Side-chain swaps in an antibody Fv against an NYN domain-containing protein

The target was an NYN domain-containing protein from Actinomycetes, possibly a single domain of it: MTTYLLIDGENIDATLGMSVLGRRPNPDERPRWDRVLGFPEEAWGVSARGLFFLNASSGQMPMSFVQALLAMNFHPIPLASDGDEKVVDVGIQRTLEAIGEQQDGDVLLASHDGDFVPQVEALLQQGRRVGVLCFREFLSAQLAELDGIEIYDLESDVQAFNTALPRVKIIPLYQFDPTKYL

The starting Fv, with heavy (HC) and light (LC) chains each numbered sequentially, was: VH: EVQLVESGGGLVQPGGSLRLSCVASGLRIRFSPMSWVRQAPGKGLEWVSAIFNGGTKIYYSDSVKGRFTISRDSSMNTLYLQMDSLRVEDTAVYFCARNVPLRSRGSSRYGYHLVYWGQGTLVTVSS VL: QSVVTQPPSVSAAPGQKVTISCSGGSFDIGKYSLSWYQQLPGTAPKLLIYDSKNRPSGIPDRFSGSKSGTSATLDITGLQTGDEADYYCGTSERGRVTIVFGGGTKLTVL

Structure prediction before any mutation:
């Protein structure tokens, strides 16, 4: 029985920069990817096979980052295409489909993107355990509403950051405690 | 070893309120699905409410929806059930329980099962 | 939610076999999981069988579960006086934490 951690690196970095910070992240503001790889043990009690998807369509790879991923025991998956396709999205979709053809396999997916709904829903309907690592307020509503999906916040749940992020999080009314603001 | 200890039960009038607590040890409730299950005197088990992982998915039976609120405090490792607008038919022993994902050997398919249970706390609603 | 039905009571002598049924819901193995719980007098329920047939550690093999069509059964062989309890089936759609319990079956050991 294998648990897979799939990292949509561009999606996480773009959401951090565009939606959370409003600017390009500094290196010290980026996730501690070793903590992300360790999270399945903390939350699910299992070691995960970490697959880190990278867009290499420009023909260049960030070799210092790739070496860091290898040192953490991630499998870097650099993908390239000659066309306009979202190579990382397609690679993750194909990987989810391949996991669904295996006898077993649970998934943790680090992404916000609703393009994965068909593959994630199929895995959930097969009885696979599927969780998403994300900034909760930016997760696709279609993913968030899937029955049985687990949602983990990269900052508060995974504790993937050394720097406090400037986030204003939605408070569900049933969790609201006004005395914390007085 | 996992232990769940409920407290906060007692006698309350119809329309009143009560808050139940369930203190966990030997597990961290922060990431664990948890349920409340009740049993009226001489009756069977009835699932009441569950809180799923980080608190973003919360479920209630139709019999309590709008009146009961499940919550937790991860720092205190404690699950709560706030019960408002209590009715006589809410009289029961209330158990907290941990939902654990389990599957048959060699199967991709899991389901949640109530593996750990507390001893229960009695709530009596009468005038 | 689907109504799940159990006989209200069963009885048998020590050493005999008893079968407790759970019926009336959808038990499509791809969509649902089924568990059995034992509740000894004055105690909390205890998980006896999960996913129709599996025993957690510490449950003796004289407890067995099976599923056929829209019905499931719990078999208890080598019946002991300590088995006198209420038994509940519980069903849940896979990936969900909500549970529909049967009405319970009181087992008396005569």
């Amino acid at each position: 029985m294998t648990t897979y951690l799939l990292i949509d690196g561009e999606n996480i970095d773009a959401t951090l920069g565009m939606s959370v910070l409003g600017r390009r992240p500094n290196p010290d503001e980026r996730p501690r990817w070793d903590r992300v790889l360790g999270f399945p043990e903390e939350a699910w009690g299992v070691s995960a096979r970490g697959l880190f998807f990278l867009n290499a369509s420009s023909g260049q790879m960030p070799m210092s980052f790739v070496q860091a991923l290898l040192a953490m025991n991630f499998h870097p998956i650099p993908l390239a295409s000659d066309g306009d396709e979202k190579v990382v999205d397609v690679g993750i979709q194909r990987t989810l489909e391949a996991i669904g053809e295996q006898q077993d396999g649970d998934v943790l997916l680090a992404s916000h993107d609703g393009d994965f709904v068909p593959q994630v829903e199929a895995l959930l309907q097969q009885g696979r355990r599927v969780g998403v690592l994300c900034f909760r307020e930016f997760l696709s509503a279609q993913l968030a509403e899937l029955d049985g999906i687990e949602i983990y916040d990269l900052e508060s749940d995974v504790q993937a950051f050394n720097t406090a992020l400037p986030r204003v999080k939605i408070i569900p009314l049933y969790q609201f405690d006004p005395t914390k603001y007085l | 070893e996992v232990q769940l200890v409920e407290s906060g039960g007692g006698l309350v009038q119809p329309g009143g309120s009560l808050r139940l607590s369930c203190v966990a040890s030997g597990l961290r409730i922060r990431f664990s699905p948890m349920s409340w299950v009740r049993q009226a005197p001489g009756k069977g088990l009835e699932w009441v409410s569950a809180i799923f992982n980080g608190g973003t998915k919360i479920y209630y039976s139709d019999s309590v929806k709008g009146r009961f609120t499940i919550s937790r405090d991860s720092s205190m490792n404690t699950l709560y059930l706030q019960m408002d607008s209590l009715r006589v038919e809410d009289t029961a022993v209330y158990f907290c329980a941990r939902n654990v994902p389990l599957r048959s050997r060699g199967s991709s398919r899991y389901g949640y099962h109530l593996v750990y249970w507390g001893q229960g706390t009695l709530v009596t609603v009468s005038s | 939610q689907s109504v799940v039905t159990q006989p209200p009571s069963v009885s048998a002598a020590p050493g005999q076999k008893v079968t407790i049924s759970c019926s009336g819901g959808s038990f499509d193995i791809g969509k649902y999981s089924l568990s059995w719980y034992q509740q000894l007098p004055g105690t909390a329920p205890k998980l006896l069988i999960y996913d129709s047939k599996n025993r957690p550690s510490g449950i003796p093999d004289r407890f067995s579960g099976s599923k056929s069509g829209t019905s499931a059964t719990l078999d208890i062989t080598g019946l002991q006086t300590g088995d006198e309890a209420d038994y509940y089936c519980g069903t849940s759609e896979r990936g969900r934490v909500t549970i529909v319990f049967g009405g319970g079956t009181k087992l008396t050991v005569l």

All structures and effects on binding described here are a prediction model's estimates, and none was measured.

1. The first round applied HC Y110E to the starting design. This CDR-H3 tyrosine lay against the target loop G127, R128 and R129, with a main-chain hydrogen bond to G127. Computed binding went down sharply, and the variant could not be placed reliably on the target. Despite the nearby arginines, the loop probably needed a broad ring more than an opposite charge.

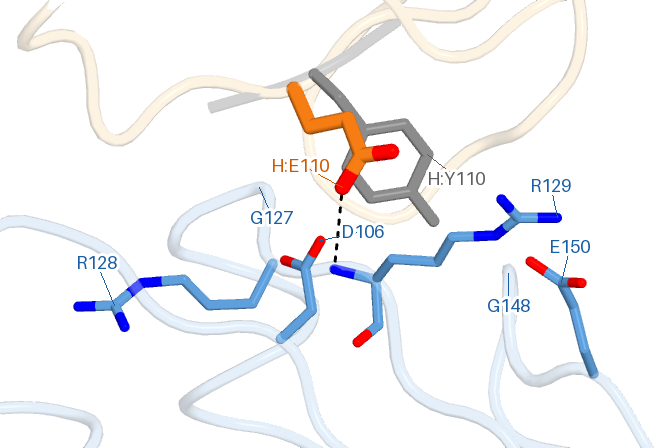
HC Y110E near target G127, R128 and R129, with the old side chain gray, the new one orange and target residues blue. Each close-up shows one of several predicted models, with close polar atoms joined by dashes; the text goes by what most predictions agree on, which may be fewer bonds.

2. HC I58L altered a CDR-H2 residue that rested on target Y174. The modelled interface improved, and the variant became the template, the best design so far and the basis for further swaps. Leucine kept the Y174 contact, while HC R103 reached target M1 and HC R109 hydrogen-bonded to the backbone of target Q125 and Q126. Moving the side-chain branch may have let the Fv settle more closely.

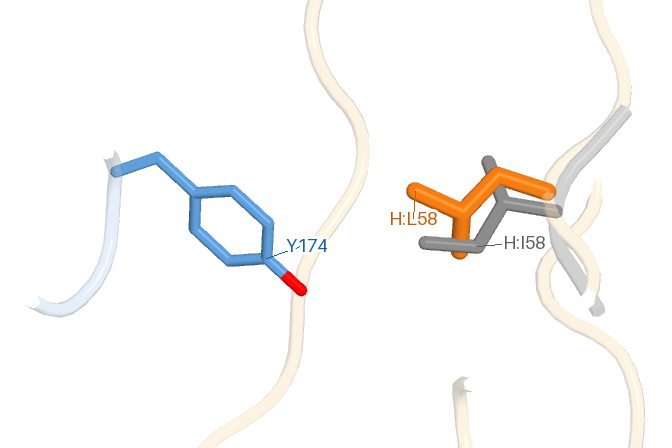
HC I58L beside target Y174.

3. HC G54I added a branched side chain at a CDR-H2 position with no consistent target contact. The swap was computed to be highly unfavorable, and no dependable binding arrangement emerged. Glycine may have been needed for its small size or for backbone angles that isoleucine cannot easily adopt.

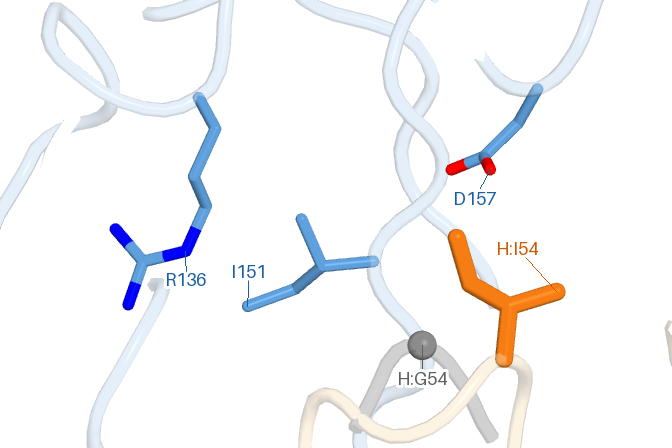
HC G54I with target R136, I151 and D157.

4. HC Y110F removed the hydroxyl from the ring lying on target G127, R128 and R129. The variant was a better predicted binder and became the template. Phenylalanine covered the same residues and restored the main-chain hydrogen bond to G127, which the previous template had lacked. Together with the glutamate result, this suggested that the loop favored a nonpolar ring.

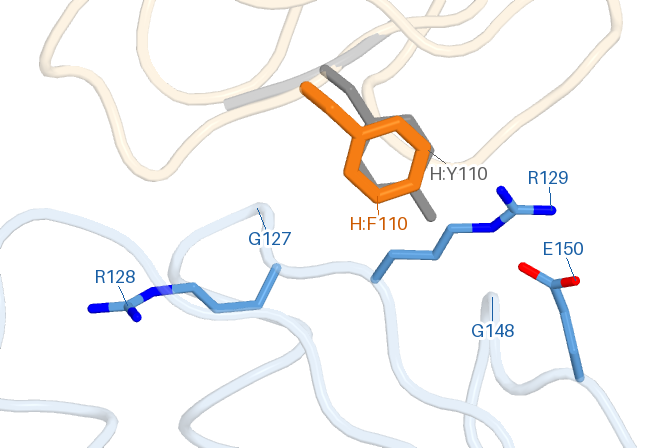
HC Y110F against target G127, R128 and R129.

5. HC N53W/R103W introduced tryptophan into both CDR-H2 and CDR-H3. N53 had touched target E150, while R103 had touched M1 and formed a salt bridge with D106. The modelled interface deteriorated severely, leaving the Fv's position uncertain. Crowding at 53 or loss of the charge at 103 could have been responsible, but the round did not separate them.

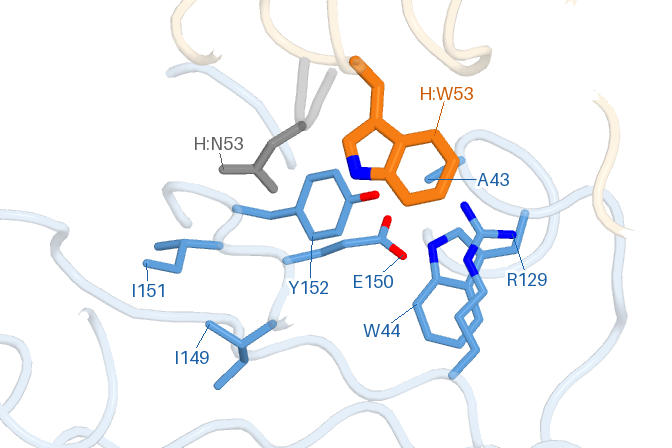
HC N53W, laid onto the earlier design's pose, near target E150, I151 and Y152.

6. HC N53P/LC I99T combined a swap at the asparagine touching target E150 with one at a CDR-L3 residue that made no regular target contact. Computed binding went up, and both swaps entered the template. P53 lay against target E150 and Y152, whereas LC T99 stayed out of contact. HC F52 gained target I149, HC S108 gained D104 and HC R30 bonded to the D157 backbone, although HC F31 lost D157. Proline may have braced CDR-H2 against the target strand, but neither swap was tested alone.

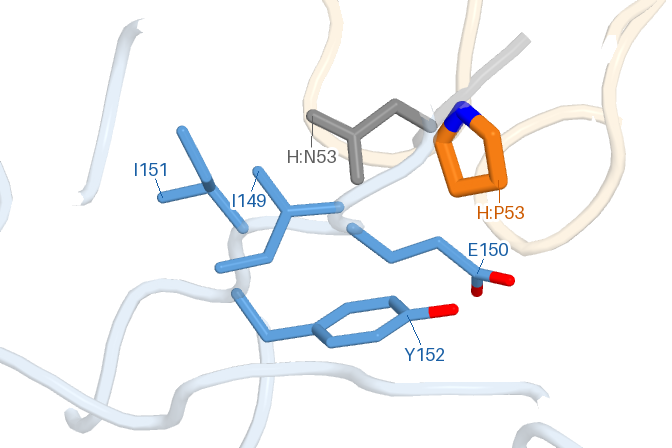
HC N53P beside target I149, E150, I151 and Y152.

7. HC Y59L/S108Q replaced a CDR-H2 tyrosine hydrogen-bonded to target D147 and a CDR-H3 serine nestled against D104 and R128. The pair was predicted to be very harmful. L59 made no lasting contact, and Q108 only grazed its neighbors. In CDR-H1, HC R28 lost its salt bridge to target E42, and HC R30 its bonds to the S156 and D157 backbone. Leucine's inability to hydrogen-bond and glutamine's length were both plausible causes.

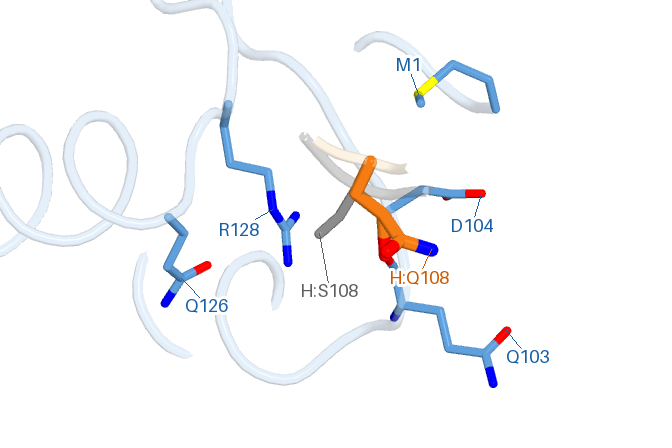
HC S108Q near target Q103, D104 and R128.

8. LC V97L lengthened a CDR-L3 side chain that did not regularly meet the target. The result was a poorer predicted binder. Leucine also stayed clear of the target, yet HC R30, F31 and F52 lost contacts with target S156, Y152 and I149, respectively. The effect was presumably indirect, as no contact at position 97 explained it.

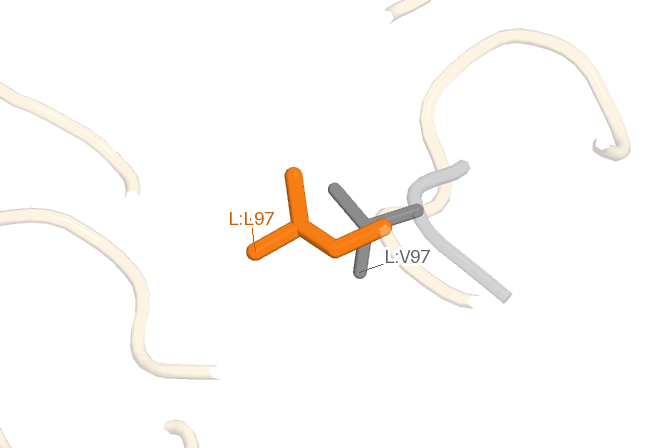
LC V97L, with no target residue close enough to be drawn.

9. LC G95T placed a side chain on a CDR-L3 glycine that just brushed target G148. This was computed to be unfavorable. Threonine made only glancing contact with target L124, G127, D147 and G148. HC T56 gained contact with target R136, but HC R30 lost its bond to S156. The added bulk may have nudged the Fv without supplying useful packing.

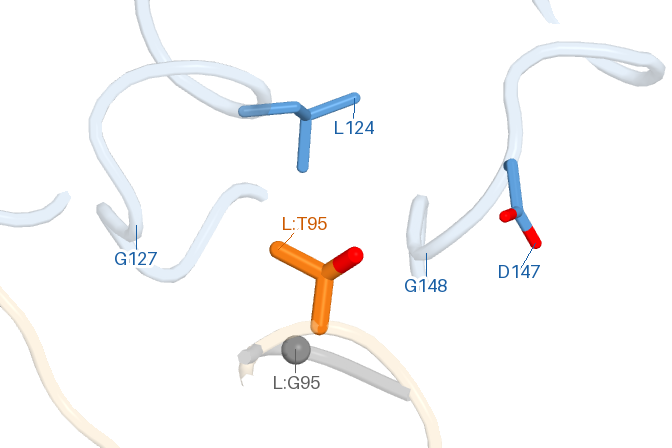
LC G95T among target L124, G127, D147 and G148.

10. HC G55Y/S107P changed a CDR-H2 glycine whose backbone hydrogen-bonded to target Y174 and a CDR-H3 serine with no persistent contact. Computed binding went down steeply. Y55 lay on target R136 and D153 and made a main-chain bond with I151, replacing the bond to Y174. P107 scarcely reached target Q103, and HC R109 left G127. Either swap might have distorted its loop enough to outweigh the new contacts.

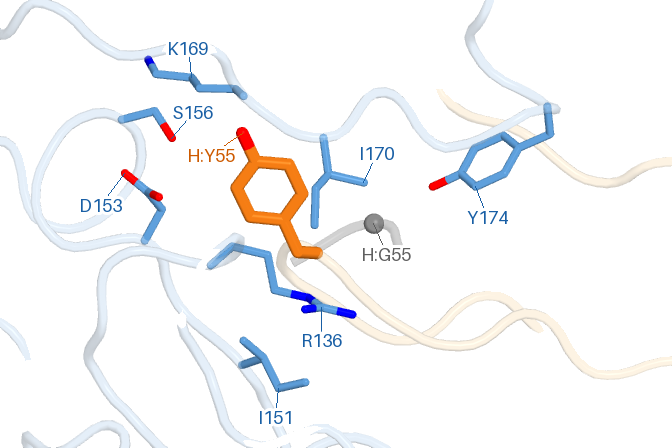
HC G55Y with target R136, I151, D153 and Y174.

11. LC G95Y put an aromatic ring on the glycine at the edge of target G148. The modelled interface deteriorated greatly, even though tyrosine packed against target L124 and D147. Since threonine had carried a smaller penalty, this position probably had little room for a side chain or depended on glycine's flexibility.

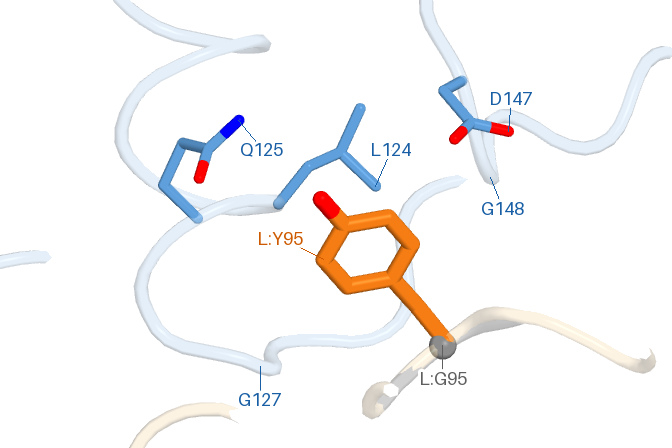
LC G95Y near target L124, D147 and G148.

12. HC P53L/S108A replaced the proline on target E150 and Y152 and the serine on D104 and R128. The combination was predicted to be harmful. Both new residues kept those partners, and HC F31 regained target D157. However, HC R28 lost its salt bridge to E42, HC F52 lost I149, and HC K57 lost its bond to the A144 backbone. A less rigid CDR-H2 would fit these changes, although alanine's share remained unknown.

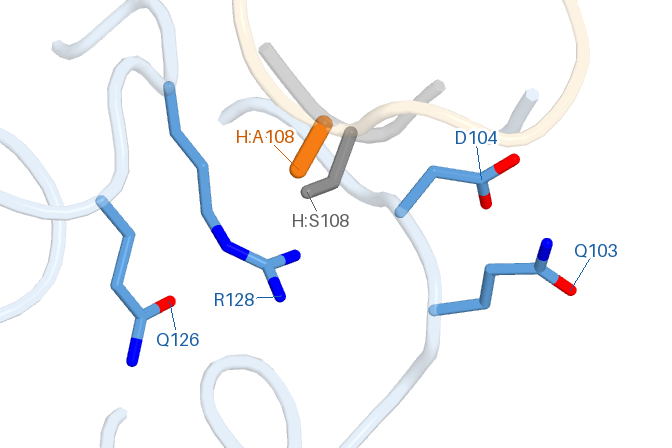
HC S108A beside target Q103, D104 and R128.

13. HC K57T shortened a CDR-H2 lysine that hydrogen-bonded to the backbone of target A144 and L146. The variant was a much poorer predicted binder. Threonine merely skimmed target I149, while HC F52 lost I149 and HC S108 lost R128. Lysine had probably delivered its positive charge to carbonyls at the end of a helix, beyond threonine's reach.

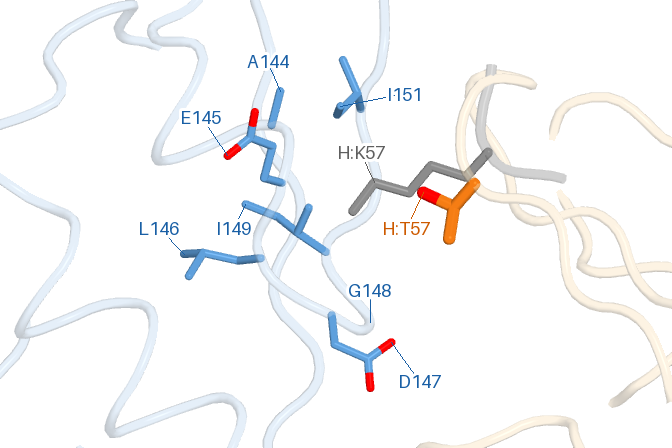
HC K57T near target A144, L146 and I149.

14. HC I51L altered a CDR-H2 residue in marginal contact with target Y174. Computed binding went down. Leucine had no steady partner on the target, HC F52 lost I149, and HC R30 lost its bond to the D157 backbone. The same swap had been predicted to help at 58, but here isoleucine's shape may have supported the loop from within.

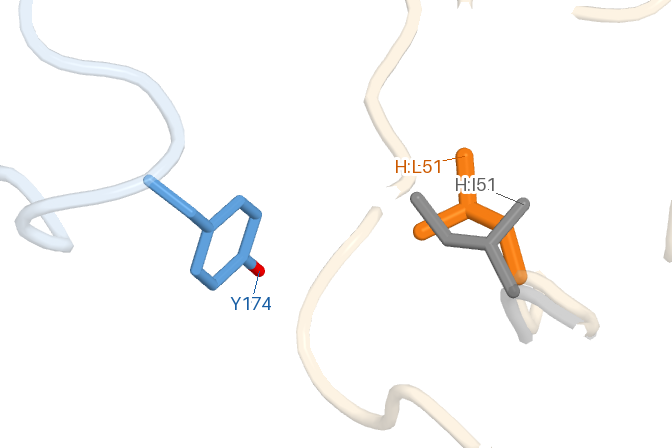
HC I51L and target Y174.

15. HC R103S removed the CDR-H3 arginine that touched target M1 and paired with D106. The swap was computed to be strongly unfavorable. Serine kept neither contact, and HC R30 again lost its D157 bond and HC F52 its contact with I149. The long, positive side chain appeared to be an anchor, whose loss could also have contributed in round 5.

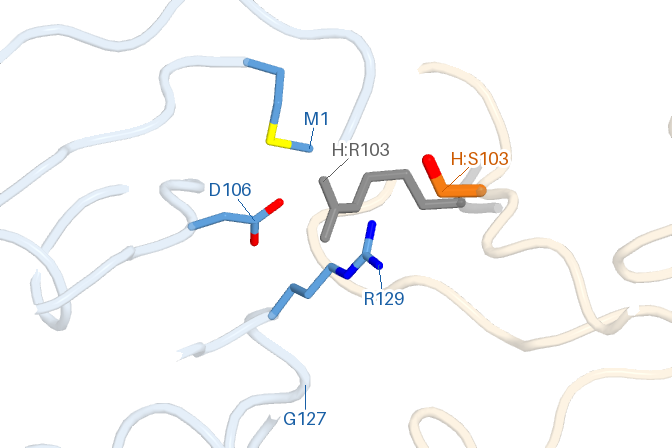
HC R103S near target M1 and D106.

16. HC S108V exchanged the serine against target D104 and R128 for a small nonpolar residue. It was predicted to be harmless but no gain, so the template kept serine. Valine retained R128 and touched target Q103 instead of D104, while HC R30 lost its bond to S156. The serine hydroxyl seemed dispensable, pointing tentatively to P53L as the main cost in round 12.

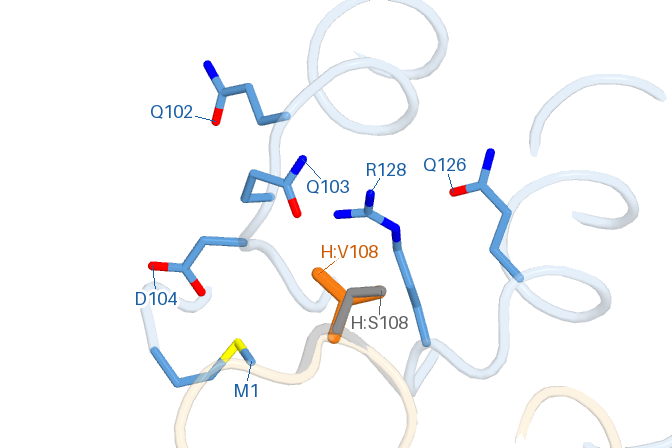
HC S108V beside target Q103, D104 and R128.

17. HC F110Y returned the hydroxyl to the ring that covered target G127, R128 and R129, where the main chain also bonded to G127. The modelled interface deteriorated substantially. Tyrosine kept the packing but lost that bond, and HC R30 and F52 lost their links to target S156 and I149. As round 4 had suggested, the hydroxyl may have shifted the residue enough to misalign its backbone.

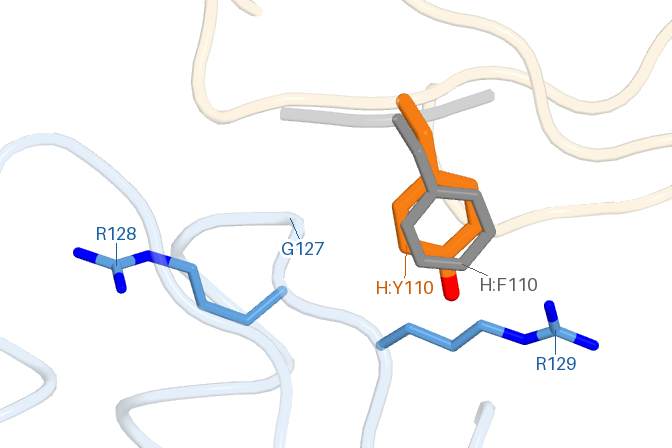
HC F110Y against target G127, R128 and R129.

The best design overall was the template from round 6, carrying HC N53P/I58L/Y110F and LC I99T. It was a far better predicted binder than the start, although its interface was modelled with only moderate confidence.

Its sequence was: VH: EVQLVESGGGLVQPGGSLRLSCVASGLRIRFSPMSWVRQAPGKGLEWVSAIFPGGTKLYYSDSVKGRFTISRDSSMNTLYLQMDSLRVEDTAVYFCARNVPLRSRGSSRFGYHLVYWGQGTLVTVSS VL: QSVVTQPPSVSAAPGQKVTISCSGGSFDIGKYSLSWYQQLPGTAPKLLIYDSKNRPSGIPDRFSGSKSGTSATLDITGLQTGDEADYYCGTSERGRVTTVFGGGTKLTVL

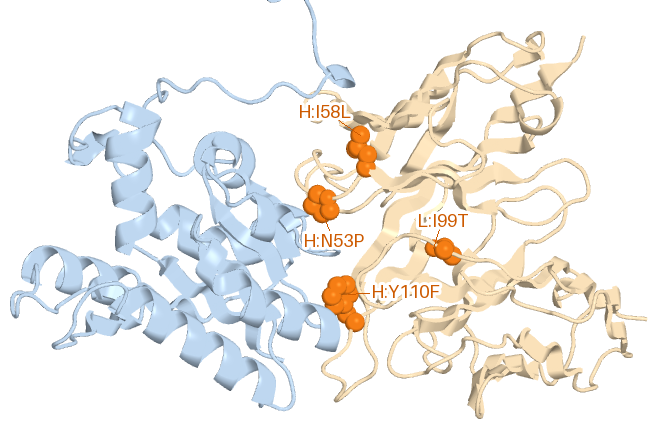
The whole final complex, with the target pale blue, the binder pale orange and side chains that differ from the start as orange spheres.

Against this target, the predictions favored an interface carried mainly by the heavy chain. They preferred phenylalanine at HC 110 on the target's G127 to R129 loop, and long, positive side chains at HC 103 for D106 and HC 57 for the A144 and L146 backbone. Leucine suited HC 58 against Y174. Proline probably suited HC 53 against E150 and Y152, though it was only tested alongside LC I99T, and HC 108 accepted serine or valine. Other contacts in the final model were never tested individually: HC R28, R30 and F31 around target E42, D157 and F39, HC F52 and Y112 at E150, and HC Y59 and LC R96 at D147.

The predictions argued against polar groups at the tip of HC 110, short residues at HC 57 or 103, and side chains in place of the glycines at HC 54, LC 95 and possibly HC 55. They also favored keeping HC I51 and LC V97, where even conservative swaps with little or no target contact lowered computed binding.